Engineer: This site on MraZ, a transcriptional regulator from Anaeromyxobacter, mixes oily side chains with charged ones. How does a binder cover the first kind without stranding the second away from water?

The target is: MFFGTFNHAIDAKGRTSLPVKFRESLAAAGEPRIVLMQYPHWRAVQALPQSVWNELVKKVMDASPLDARTQRSVLKFVSSAHEVDLDANGRVLVPPALREWAGLQKDVVWVGMGRTIHLYDKAAYETQVAEEIPSDQVVDFFGKV

The starting 68-residue minibinder is: MTERELRDRIFRRLSEVIEDVGLSPEDREVAELAQILLMAAILAGDADEDARVASYRAWLEGLKAASQ

A model of the two together, with the target as the first chain:
Amino acid sequence: MFFGTFNHAIDAKGRTSLPVKFRESLAAAGEPRIVLMQYPHWRAVQALPQSVWNELVKKVMDASPLDARTQRSVLKFVSSAHEVDLDANGRVLVPPALREWAGLQKDVVWVGMGRTIHLYDKAAYETQVAEEIPSDQVVDFFGKV
Amino acid sequence: MTERELRDRIFRRLSEVIEDVGLSPEDREVAELAQILLMAAILAGDADEDARVASYRAWLEGLKAASQ
């Protein structure tokens, strides 16, 4: 559903354009809203269509409960997710807390992850790629530029 | 240990549980969201990491059993 890597910018107020291809996929699916949340493995923002978020959260909540303390923390984190609309120009407003978490400065990278999307600070993304992808695979990754 | 090394370790431990349990593709998507949520809780310092990993394993086994 969402594929590719796209270099964009974020302004001082936290607005950034969603890639045209991602906006087209959302429109084709009738998805007017996305959910933004922390992606804690890498310092990134995770974005997903509201319907995908609702489906997955329901399945998490319907499964056998985690222990009570863990369940409380999960519910607290779920309730802190940000539902956002795209504006008329295809931009999203990234909340301050998520910009701080991901260290979003000026240059950002949108990455399609299948059913979800990641948003990285560009410098952090380039560092992460160097650490996670063996050197013999780097050519394939950058060959898509 | 750096914050990044801690995040990578926690993510890897939870990923290994997913692989060990062996989930359908549909259940794996649910497990991966729960992984992100649980990782956030561990990093916030609210939980003993070992206890949370064990709880996650038991939870995934329950998820798998309910799908059969």

Analyst: We can compare each candidate with the running best. Every structure and effect here comes from computational prediction, not measurement.

Engineer: Binder L33, in helix 2, rests against target L56, V57 and V60. Does L33F tend to improve or spoil binding?

Analyst: It greatly improves predicted binding and is carried forward. The ring keeps target L56 and V57 and trades V60 for W53, probably filling this hydrophobic patch more completely.

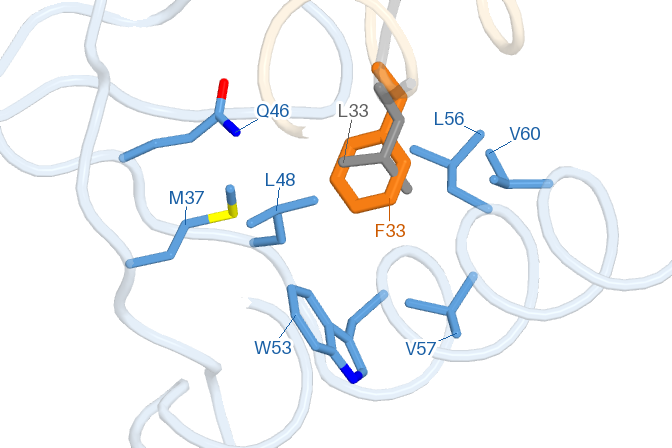
L33F near target W53, L56, V57 and V60, with the old side chain gray, the new orange and target residues blue. Each close-up shows one of several predicted models, with close polar atoms joined by dashes; a bond that most other predictions lack is treated as absent in the text.

Engineer: Binder R52, in helix 3, forms a salt bridge with target D67 and a hydrogen bond with T70. Is R52Q tolerated without loss of affinity?

Analyst: Yes, predicted affinity is about unchanged, and R52 stays. Glutamine hydrogen-bonds to both partners. Losing the salt bridge may be offset by relieving repulsion from target R69.

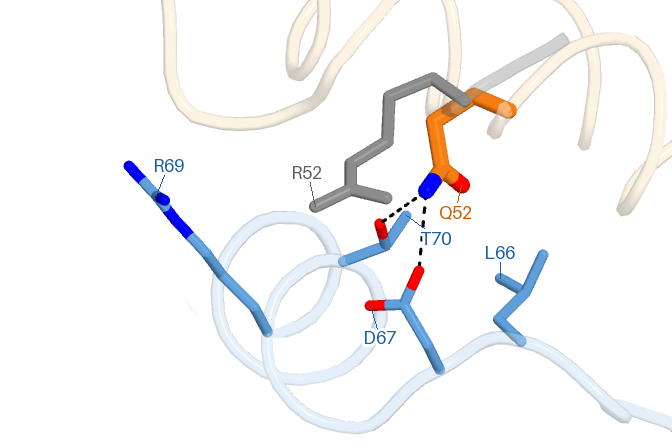
R52Q near target D67, R69 and T70.

Engineer: Binder A40, in helix 2, touches target F77, while A47, in a binder loop, grazes target R69. Does A40I+A47L do anything to binding?

Analyst: Yes, it strengthens predicted binding, and both are kept. I40 contacts target Q38, P40 and F77, and L47 meets target R69, T70 and S73. Greater burial probably helps, though neither substitution can be credited alone.

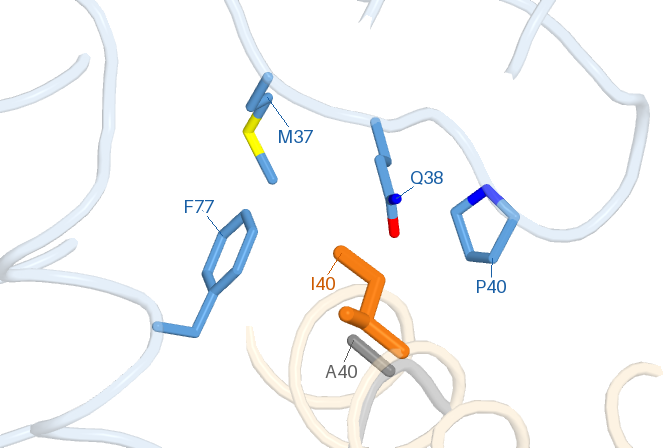
A40I near target Q38, P40 and F77.

Engineer: Binder A34, in helix 2, hardly reaches target V60. True or false: A34L would boost affinity.

Analyst: True, predicted affinity goes up, making this the running best. Leucine settles against target V60, plausibly closing a gap that alanine leaves.

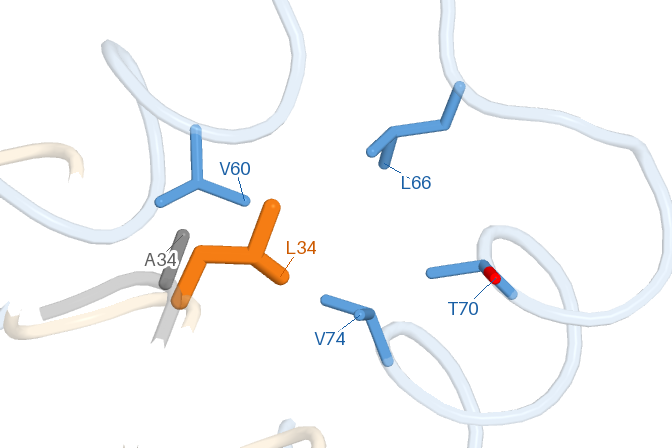
A34L near target V60, L66, T70 and V74.

Engineer: Binder I40 now lies against target Q38, P40 and F77. Would I40Y improve or spoil binding?

Analyst: It badly spoils predicted binding, so I40 stays. Tyrosine keeps target Q38 and F77 but loses P40, suggesting that a long, flat ring fits less well than a compact branch.

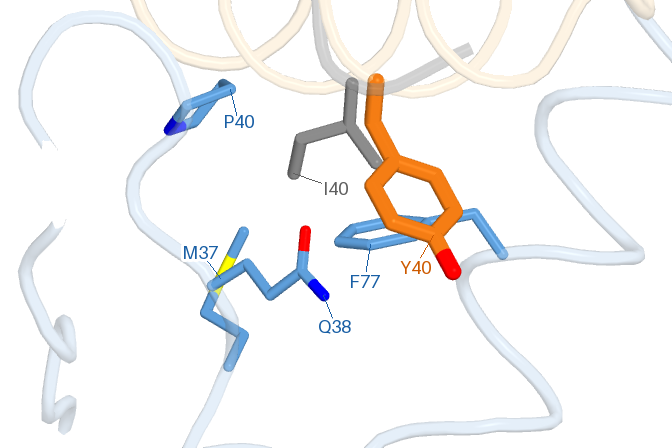
I40Y near target Q38, P40 and F77.

Engineer: Binder I40 has those same partners, and L47 touches target R69 and S73. Is I40K+L47S tolerated?

Analyst: No, predicted affinity falls sharply, and the pair is dropped. The binder has no reliable placement, so its contacts are unknown. Putting charge into a nonpolar contact and shortening the loop side chain could both hurt.

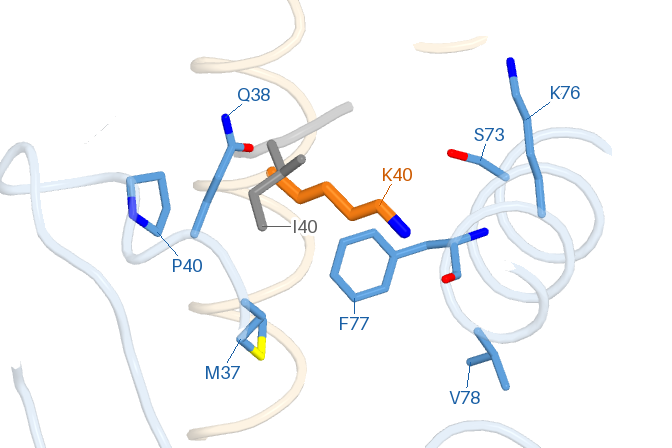
I40K laid onto the earlier design's pose, near target Q38, P40 and F77.

Engineer: Binder R7, in helix 1, hydrogen-bonds to the target's H41 backbone and lies against its W101 and like-charged R43. Does R7L affect binding at all?

Analyst: Yes, it greatly weakens predicted binding, so R7 stays. The pose becomes uncertain. Leucine's side chain cannot donate that hydrogen bond, which may matter more than removing the repulsion.

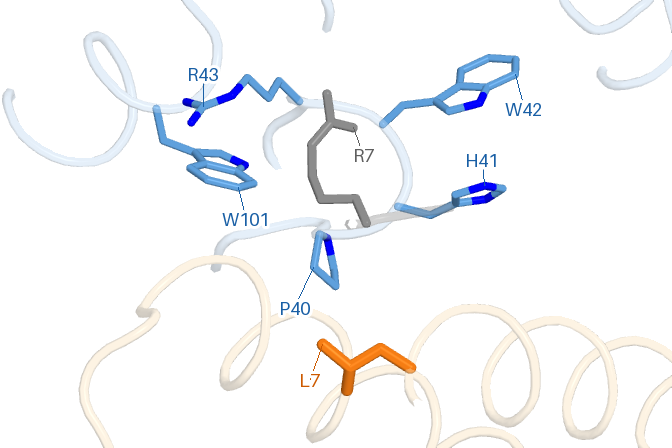
R7L laid onto the earlier design's pose, near target H41, R43 and W101.

Engineer: Binder E29, in helix 2, touches target L56 and pairs with R115, while binder L47 meets target R69 and S73. True or false: E29D+L47W would raise affinity.

Analyst: False; predicted affinity drops steeply, and neither is kept. D29 retains the salt bridge but loses its packing, and W47 touches target T70 and S73. Shorter reach, added bulk or both may be responsible.

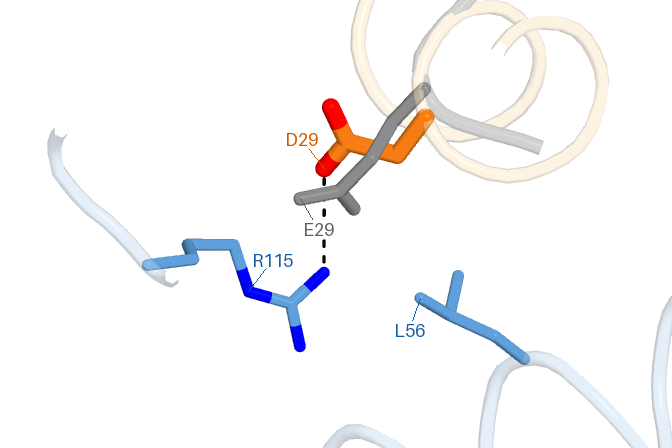
E29D near target L56 and R115.

Engineer: Binder M39, in helix 2, leans on target P40 and H41. Does M39I help or harm binding?

Analyst: It seems to do neither in the prediction, so M39 stays. Isoleucine keeps only target P40, suggesting that touching H41 from here adds little.

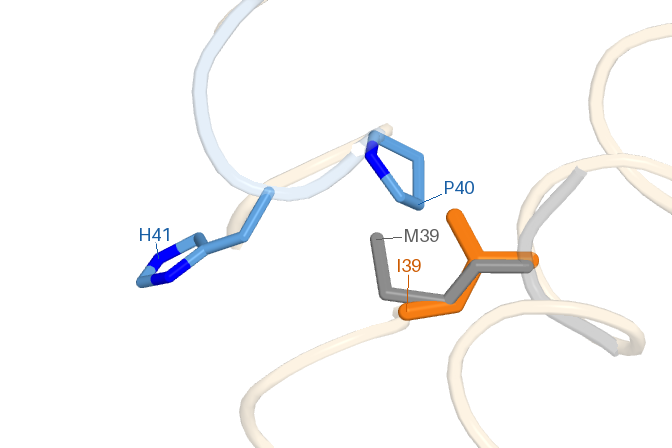
M39I near target P40 and H41.

Engineer: Binder E3, in helix 1, forms a salt bridge with target R43, and binder I36, in helix 2, covers target Y39 and P40. Does affinity survive E3M+I36F?

Analyst: No, much predicted affinity is lost, and the running best stands. M3 finds no steady partner, while F36 keeps both neighbours. Binder R4 and D8 also lose polar links to target E131 and H41, respectively. The missing charge or the bulkier ring could be unsettling helix 1.

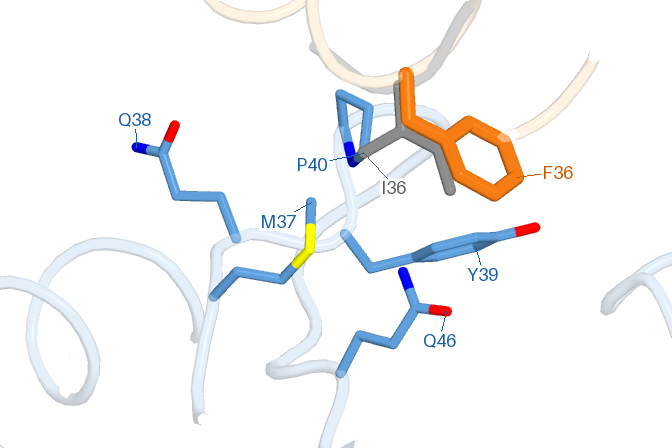
I36F near target Y39 and P40.

Engineer: In binder helix 2, L37 touches target V74 and F77, and I40 touches target Q38, P40 and F77. Does L37Y+I40T change binding?

Analyst: Yes, predicted binding is far weaker, so both are set aside. Y37 adds target M37, V78 and a hydrogen bond to W53, while T40 keeps only target F77. The new contacts may not repay burying polar groups or thinning the packing at binder position 40.

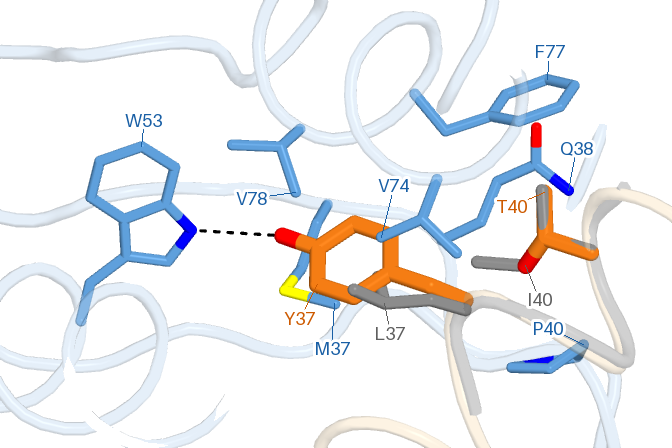
L37Y+I40T near target M37, W53, V74 and F77.

Engineer: Binder R7 holds the target's H41 backbone, and binder L63, in helix 3, just brushes target A63 and S64. True or false: R7I+L63E would boost affinity.

Analyst: False; predicted affinity plunges, and neither is adopted. No dependable pose emerges. Given R7L, losing arginine could be explanation enough, and the effect of L63E remains unknown.

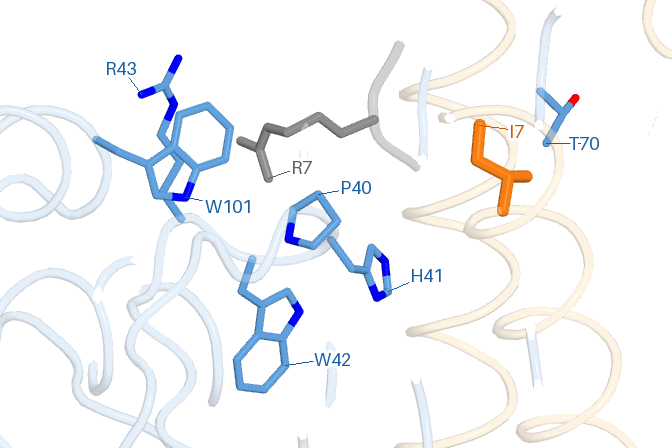
R7I laid onto the earlier design's pose, near target H41, R43 and W101.

Engineer: Binder L38, in helix 2, only skims target T70. Does L38T tend to improve or spoil binding?

Analyst: It spoils predicted binding, so L38 stays. Threonine makes no lasting target contact, and binder R7 and L47 lose target W101 and S73, respectively. Direct contacts explain little here; leucine may support the binder's own fold.

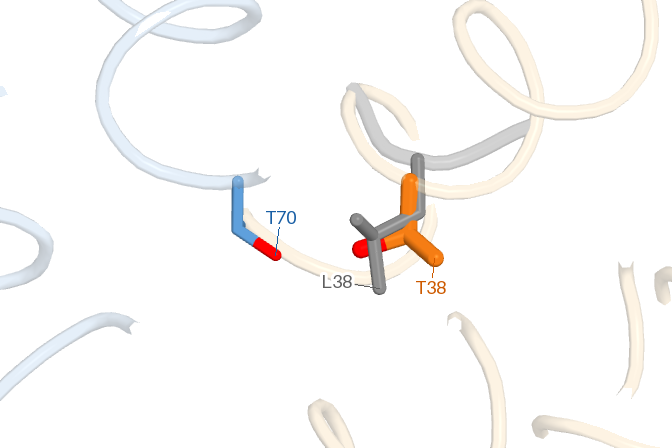
L38T near target T70.

Engineer: Binder F11, in helix 1, sits against target H41. Is F11H tolerated?

Analyst: Yes, with predicted affinity about level, and F11 stays. Histidine also meets target H41, so either ring appears to serve.

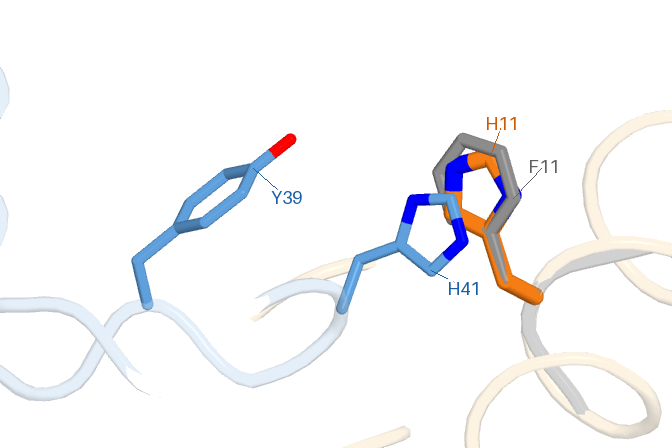
F11H near target Y39 and H41.

Engineer: In binder helix 2, V30 contacts target K59 and V60, and L38 grazes target T70. Does V30E+L38S do anything to binding?

Analyst: Yes, it severely weakens predicted binding and is not kept. The binder's placement is too uncertain to read contacts. Charge beside target V60 may be costly, and L38T already suggests a penalty for replacing that leucine.

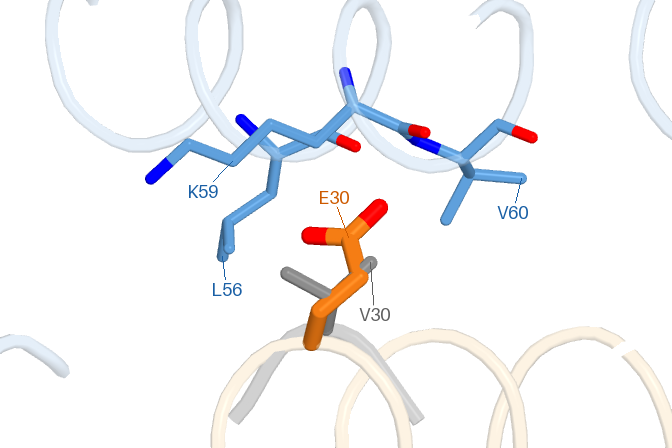
V30E laid onto the earlier design's pose, near target L56, K59 and V60.

Engineer: Binder loop residue L47 rests on target R69 and S73. True or false: L47F would increase affinity.

Analyst: False; predicted affinity goes down, and L47 stays. Phenylalanine touches the same residues, so the contacts don't explain the loss. A rigid ring may fit less comfortably.

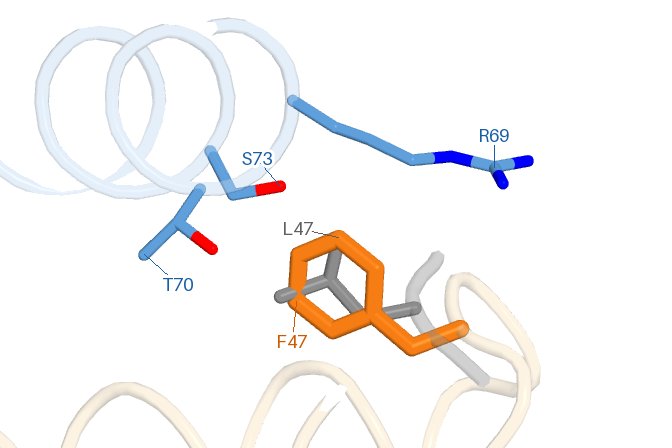
L47F near target R69, T70 and S73.

Engineer: Which candidate is best overall?

Analyst: The one carrying L33F+A34L+A40I+A47L, which is predicted to bind far better than the start.

Its sequence is: MTERELRDRIFRRLSEVIEDVGLSPEDREVAEFLQILLMIAILAGDLDEDARVASYRAWLEGLKAASQ

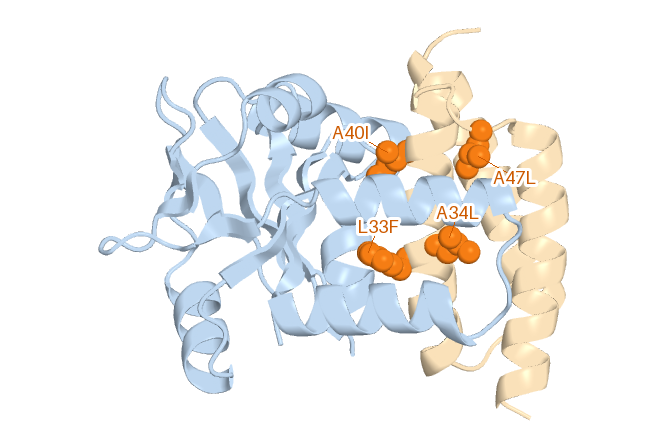
The whole final complex, with the target pale blue, the binder pale orange and side chains that differ from the start as orange spheres.

Engineer: So what does this target want from a binder?

Analyst: The predictions favor a fitted hydrophobic face on binder helix 2. That means an aromatic ring at 33 against target W53, L56 and V57, leucine at 34 against target V60, and isoleucine rather than tyrosine at 40 against target P40 and F77. Binder V30, I36 and L37 complete that face, though their substitutions come only in pairs. Leucine is also preferred at binder positions 38 and 47.

Around this face, the predictions favor arginine at binder position 7, reaching the target's H41 backbone. Binder E3 and E29 pair with target R43 and R115, but their separate worth is unknown. Binder positions 11, 39 and 52 accept histidine, isoleucine and glutamine, respectively. The changes to avoid are an aliphatic residue at 7, aromatic bulk at 40 or 47, a small polar residue at 38 and, less certainly, charged or polar groups within the hydrophobic face.